Designing an antibody Fv against MinC

The starting design was an antibody Fv modelled against MinC, a bacterial protein that helps position the division septum.

Target sequence: PPPAGLTVRHPVRSGQVIYVPHGDLVVLSPVSSGAELIANDNIHVYAPLRGRAMAGAHNNADASIFCMSLEAEFVSIAGRYLMADEIPDEHRGKPARISVQNDGLVITRL

Starting design: VH: DVQLQESGPSLVKPSQTLSLTCSVTGDSIIYFGGSWIRKFPGNRLEYMGYVGRGGKTYYNPSLKSRISITRDTSKNQYYLDLNSVTTEDTATYYCANFLLEYWGQGTLVTVSA VL: DIVLTQSPATLSVTPGNSVSLSCRASQSVLSRLHWYQQKSHESPRLLIKAVSALASGIPSRFSGSGSGTDFTLSINSVETEDFGMYFCQQDYSKNYTFGGGTKLEIK

Here is the predicted structure of the unmutated complex.
């Protein structure tokens, strides 16, 4: 059977790296500045995302990042990225889905 | 399936400008940043700087007065210009994406009279 | 600049044995420490991102550990294809820096 993803129920603190080589990463607590999430598939953060999130890390451009408050230092999907200062103000601190459309990162409201 | 390839002269005279091109295939550079790195004789690697997906640049302070990194999204290329070179700029030059995950093959540039 | 000090400079090993390579940072880089392999006449190849995340296509005999200032790359049961240079790199600051490298060679 395919490997299951990972669900993390505790806060992810600065300096911690959560890496999921197969399946989705689901985080149910805040992800602090300085924390890092890496998954080859989707990343779901049902809490504020303040650190870094890298979905689709092995060139899976169909992956998405979902968060309840987009405050990230850095987000990427399959090598396409946005740094904190490149996140449009209208999406900062808001629920968001980040995905790849037309070969670029697109942020949509949840 | 992203590939990067450096091109440019292999020999440059002191005081001239070293100009290199990085050609990218397999994806559009509109959504990638591009970096330049060089490796000196003796295996020392030096990060030179980047041009970001929106055209924003960063340059290594040690090179700031001499370096320019630009891009042309219609040609899917990044460029390095390094002014006023000396023999100490002899190195293998690499282009790479912003996060240094994909690297070109490298091109040796020798600076000599 | 954040200085990355790699040790040893050269490591001689018989294939089949395991090795560990050290990278020490002059200040905390949190988890922003990456490892590259470079063989003769080739460009650097990303091995490990963010301390411990294996890059695409990298064999599981490679692993990484550490945090803050002290980091280790481990190779379990070295194979002949593993000989070459290994560099650590930080992107905690915009001014990325590399370690001086460790040469892994056949004993």

Every structure and outcome here was computed, by comparing predicted interfaces, rather than measured. Residues are numbered sequentially along each chain.

The heavy chain set Phe98 and Leu99 against MinC Phe74, Tyr81 and Met83, with salt bridges from heavy-chain Asp27 and Lys56 to MinC Arg80 and Asp85. The light chain covered MinC Val17, Tyr19 and Ile38 with its CDR-L2 loop, and light-chain Arg32 paired with MinC Glu36. Each design was built on, and compared with, the best so far, called the baseline.

1. The first design combined light-chain Leu30 to Tyr and Ala53 to Gly. The leucine had rested on MinC Gly15, and the alanine on MinC Tyr19 and Ile38. The pair was predicted to be strongly unfavorable for binding. No reliable pose emerged, so contacts could not explain the loss.

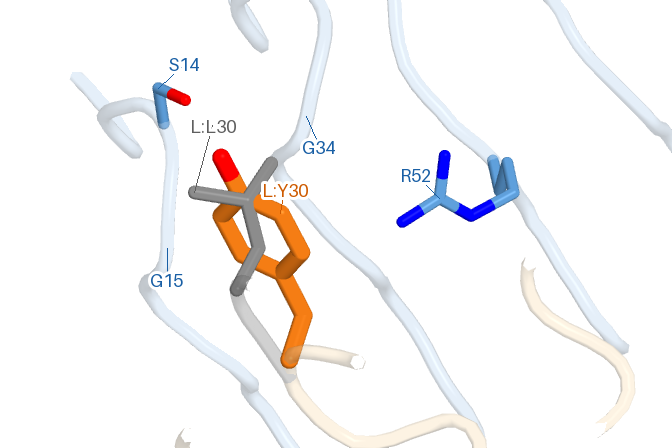
Light-chain Leu30 to Tyr, with the old side chain gray, the new one orange, and MinC Ser14, Gly15, Gly34 and Arg52 blue. Dashes in these pictures mark polar contacts in a single prediction; some don't hold up in repeat predictions, and the text doesn't count them.

2. Heavy-chain Tyr31 to Ile replaced a CDR-H1 ring that lay against MinC Asp103 and Gly104. The computed change in binding was a large decrease. The Fv could not be placed with confidence; perhaps isoleucine could not cover this target loop as the broad ring had.

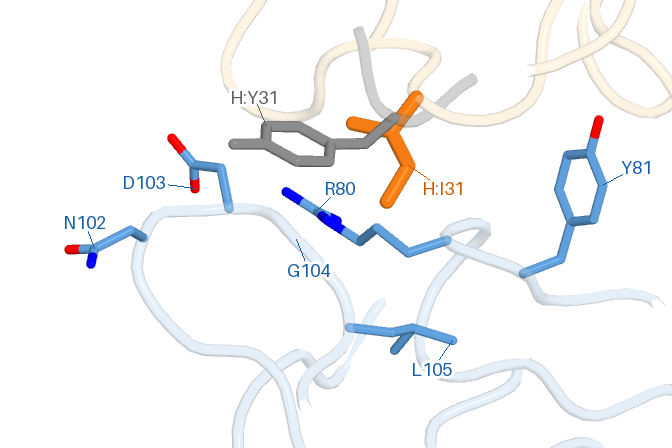
Heavy-chain Tyr31 to Ile, overlaid on the baseline pose, near MinC Arg80, Asp103 and Gly104.

3. Light-chain Leu54 to Ile altered a CDR-L2 residue whose backbone hydrogen-bonded to MinC Tyr19 and His58. Binding was expected to be essentially unaltered, and leucine stayed. Both bonds persisted, probably because they depended little on the side chain.

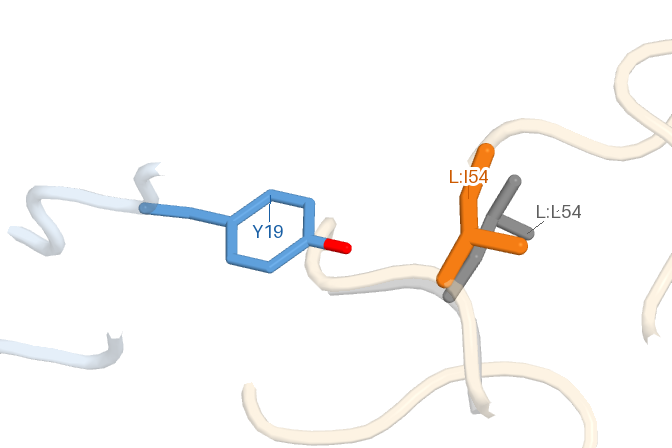
Light-chain Leu54 to Ile beside MinC Tyr19.

4. Heavy-chain Phe32 to Tyr added a hydroxyl to a CDR-H1 ring resting on MinC Gly79. In the prediction, this design fell far short of the baseline. Its pose was uncertain, but the site may have lacked room for a longer, more polar side chain.

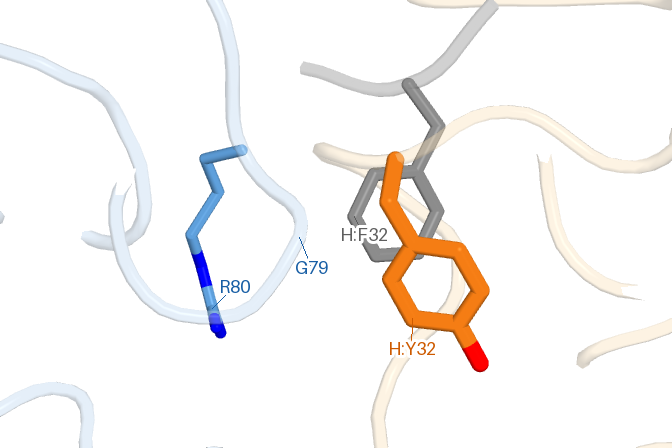
Heavy-chain Phe32 to Tyr beside MinC Gly79 and Arg80.

5. Heavy-chain Gly33 to Leu came with light-chain Ala55 to Lys. The old residues had only grazed MinC Tyr81 and His58, respectively. The modelled grip was much looser than before. No dependable pose was found; either larger side chain might have crowded the interface.

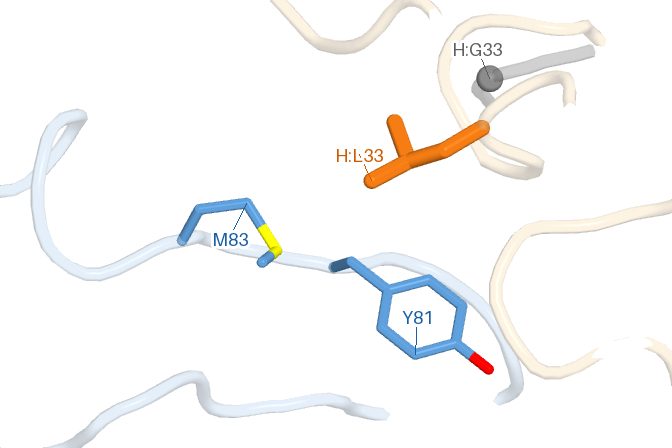
Heavy-chain Gly33 to Leu near MinC Tyr81 and Met83.

6. This design joined heavy-chain Asp27 to Glu with heavy-chain Phe32 to Trp. The aspartate had paired with MinC Arg80, close to the like-charged MinC Asp103, while the phenylalanine lay on MinC Gly79. The replacements were predicted to be very unfavorable. Glutamate kept both charge relationships, but tryptophan only brushed MinC Gly79, Arg80 and Tyr81, and light-chain Lys49 lost contact with MinC Met54. The bulky indole may have shifted the Fv, though neither replacement was tested alone.

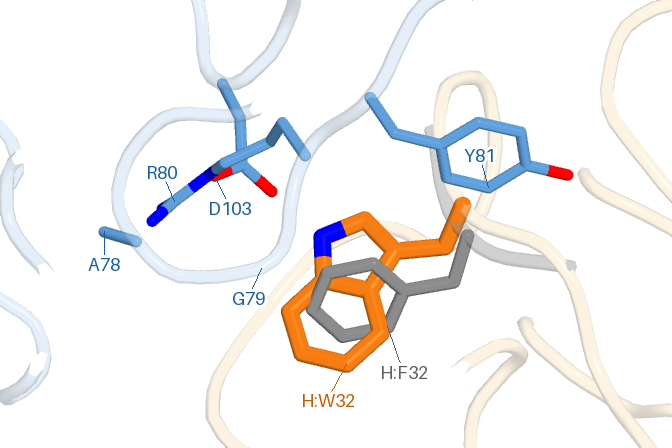
Heavy-chain Phe32 to Trp near MinC Gly79, Arg80 and Tyr81.

7. Light-chain Leu30 to Phe and Ser52 to Arg changed one residue lying on MinC Gly15 and another just reaching MinC Tyr19. Computed binding decreased sharply. Without a trustworthy pose, the cause remained unresolved.

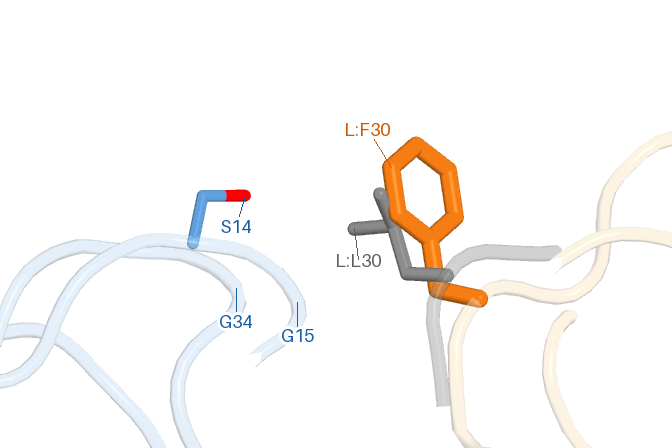
Light-chain Leu30 to Phe near MinC Ser14, Gly15 and Gly34.

8. Light-chain Ser52 to Trp put a large ring where the CDR-L2 serine had skimmed MinC Tyr19. Binding was expected to be diminished. Tryptophan did settle against MinC Val17, so the contacts alone did not explain the decline; its size or shape may have fitted poorly.

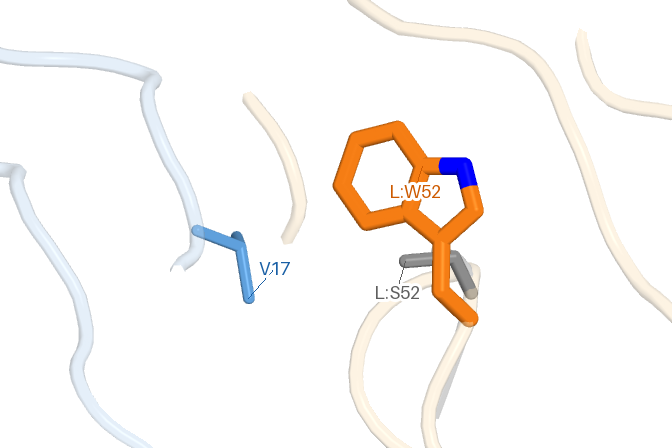
Light-chain Ser52 to Trp beside MinC Val17.

9. Heavy-chain Gly54 to Ser was paired with light-chain Ser52 to Pro. The glycine had made no lasting target contact, and the light-chain serine only a faint one with MinC Tyr19. This design was predicted to underperform the baseline by a wide margin. It had no reliable pose. Proline restricts the backbone and might have distorted CDR-L2, but this design could not separate the replacements.

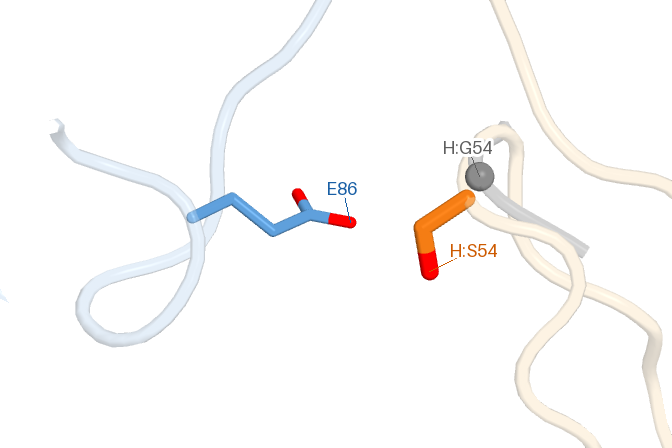
Heavy-chain Gly54 to Ser, overlaid on the baseline pose, near MinC Glu86.

10. Heavy-chain Lys56 to Gln neutralized the CDR-H2 residue that formed a salt bridge with MinC Asp85. The predicted grip was far looser. The placement became uncertain, suggesting that positive charge mattered opposite the acidic helix bearing MinC Asp85 and Glu86.

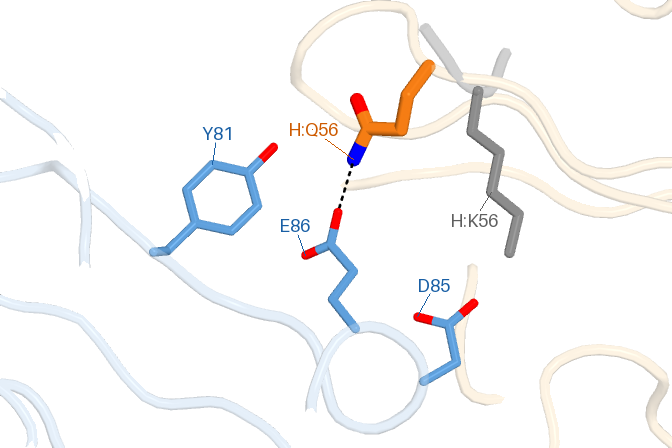
Heavy-chain Lys56 to Gln near MinC Tyr81, Asp85 and Glu86.

11. Heavy-chain Arg53 to His changed a CDR-H2 residue lying against MinC Tyr81 and Leu82. The replacement was predicted to be favorable for binding and entered the baseline. Histidine nestled against MinC Tyr81 and Glu86, forming backbone-mediated hydrogen bonds with the former and a hydrogen bond to the latter. The compact ring probably positioned its polar atoms better than the long, flexible arginine had.

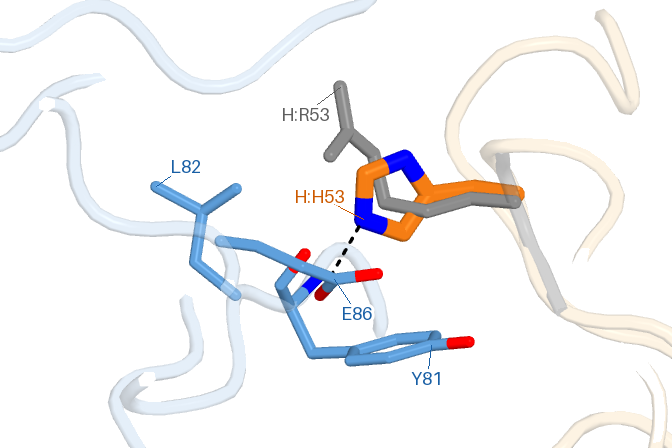
Heavy-chain Arg53 to His among MinC Tyr81, Leu82 and Glu86.

12. Light-chain Leu30 to Tyr was next made alone, where the CDR-L1 leucine met MinC Gly15. The computed effect was a steep decrease in binding. No convincing pose remained. Tyrosine was thus enough to cause a predicted loss on this baseline, perhaps because a rigid ring fitted poorly against the target's loop backbone.

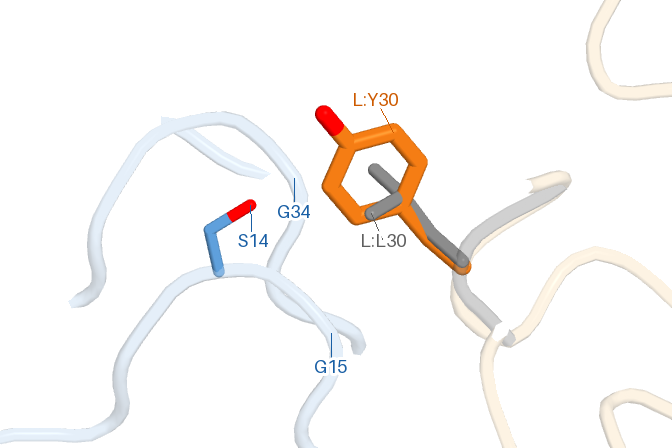
Light-chain Leu30 to Tyr, overlaid on the baseline pose, near MinC Ser14, Gly15 and Gly34.

13. Light-chain Ser56 to Asp added charge at a CDR-L2 residue that touched MinC His58 and hydrogen-bonded to it through the backbone. Binding was expected to be greatly diminished. Aspartate kept the contact but lost the bond. Heavy-chain Tyr31 also parted from MinC Asp103, and heavy-chain Phe32 from MinC Gly79 and Arg80, suggesting that the whole Fv had shifted.

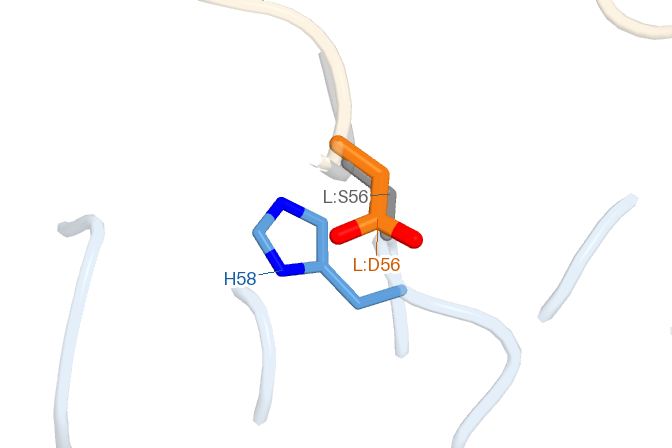
Light-chain Ser56 to Asp beside MinC His58.

14. Light-chain Ser52 to Ile replaced a serine in glancing contact with MinC Val17 and Tyr19. This design outperformed the baseline in the prediction and succeeded it, retaining heavy-chain His53. Isoleucine lay against both target residues, whereas tryptophan had engaged only the valine. A medium-sized, branched side chain apparently suited this hydrophobic strand surface.

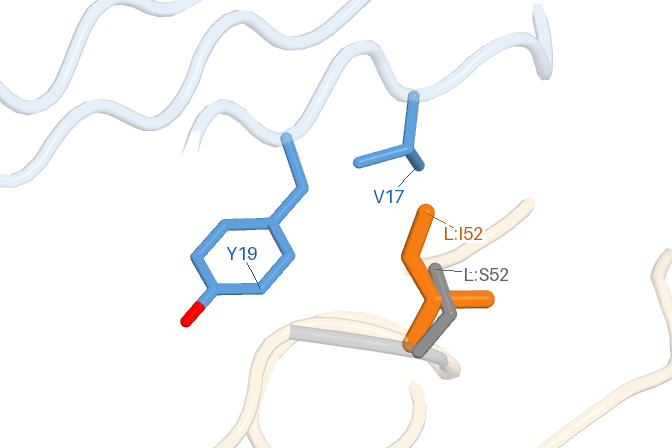
Light-chain Ser52 to Ile beside MinC Val17 and Tyr19.

15. Heavy-chain Gly54 to Ser was tried alone, at a CDR-H2 position lacking a steady partner. The modelled grip was about as tight as before, so glycine stayed. Serine hydrogen-bonded to MinC Glu86, and heavy-chain Tyr31 and His53 gained hydrogen bonds, but heavy-chain Lys56 lost the salt bridge it had by then formed with MinC Glu86. Gains and losses may have cancelled. The result also pointed toward proline as the problem in design 9, although the baselines differed.

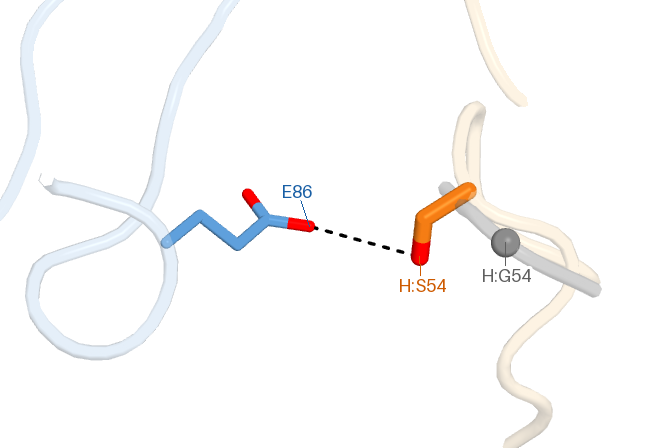
Heavy-chain Gly54 to Ser beside MinC Glu86.

16. Heavy-chain Phe32 to Ile came with light-chain Tyr96 to Pro. The phenylalanine had pressed on MinC Gly79 and Arg80, while the CDR-L3 tyrosine had no consistent target contact. The pair was predicted to be favorable, and both were kept. Isoleucine only skimmed MinC Gly79, Arg80 and Tyr81, and proline found no steady partner. However, heavy-chain Tyr31 gained a hydrogen bond to the MinC Asn102 backbone, light-chain Leu30 reached MinC Gly34, and heavy-chain Asp27 no longer sat close to MinC Asp103. The benefit was probably indirect and could not be assigned to either replacement.

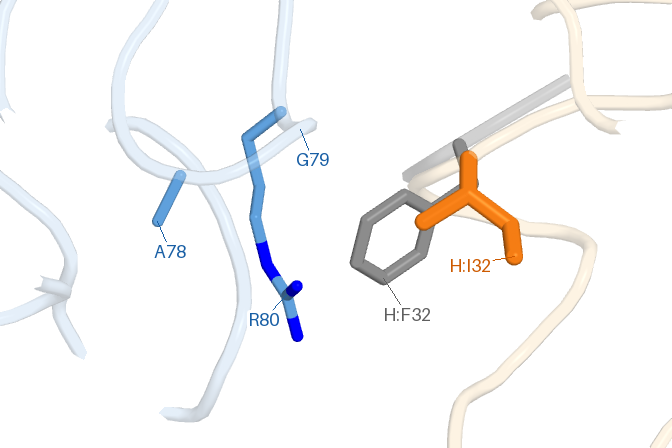
Heavy-chain Phe32 to Ile near MinC Ala78, Gly79 and Arg80.

The best design overall was design 16, carrying heavy-chain Phe32 to Ile and Arg53 to His with light-chain Ser52 to Ile and Tyr96 to Pro. Its interface was confidently modelled, and its predicted binding was far better than at the start.

Final design: VH: DVQLQESGPSLVKPSQTLSLTCSVTGDSIIYIGGSWIRKFPGNRLEYMGYVGHGGKTYYNPSLKSRISITRDTSKNQYYLDLNSVTTEDTATYYCANFLLEYWGQGTLVTVSA VL: DIVLTQSPATLSVTPGNSVSLSCRASQSVLSRLHWYQQKSHESPRLLIKAVIALASGIPSRFSGSGSGTDFTLSINSVETEDFGMYFCQQDYSKNPTFGGGTKLEIK

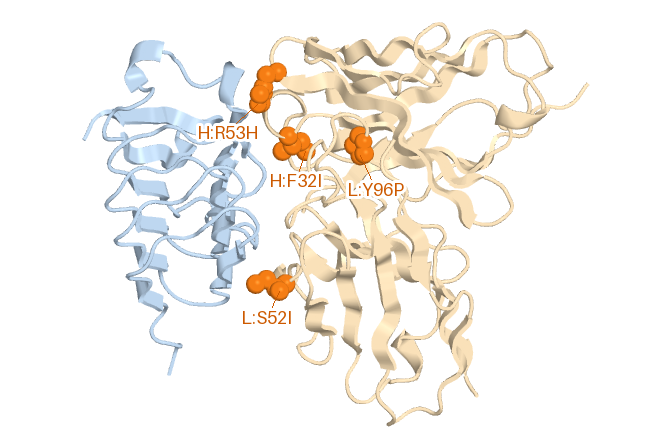
The final complex, with MinC pale blue, the Fv pale orange and the replaced side chains as orange spheres.

On the heavy chain, the predictions favored aromatic Tyr31 against the MinC Asn102 to Gly104 loop, compact, hydrogen-bonding His53 beside MinC Tyr81 and Glu86, and positive Lys56 facing the acidic helix. Heavy-chain Asp27 kept its salt bridge to MinC Arg80. Heavy-chain Phe98 and Leu99 supplied hydrophobic contact with MinC Phe74, Tyr81 and Met83, although neither was varied.

On the light chain, they favored medium aliphatic side chains: Leu30 against MinC Gly15 and Gly34, and Ile52 across MinC Val17 and Tyr19. Small light-chain Ala50 and Ala53, the backbone of light-chain Leu54, and the untested salt bridge from light-chain Arg32 to MinC Glu36 also contributed contacts.

The predictions disfavored tyrosine at light-chain position 30 or heavy-chain position 32, tryptophan at light-chain position 52, aspartate at light-chain position 56, and removal of the heavy-chain Tyr31 ring or Lys56 charge. Close fit appeared to count for more than added bulk.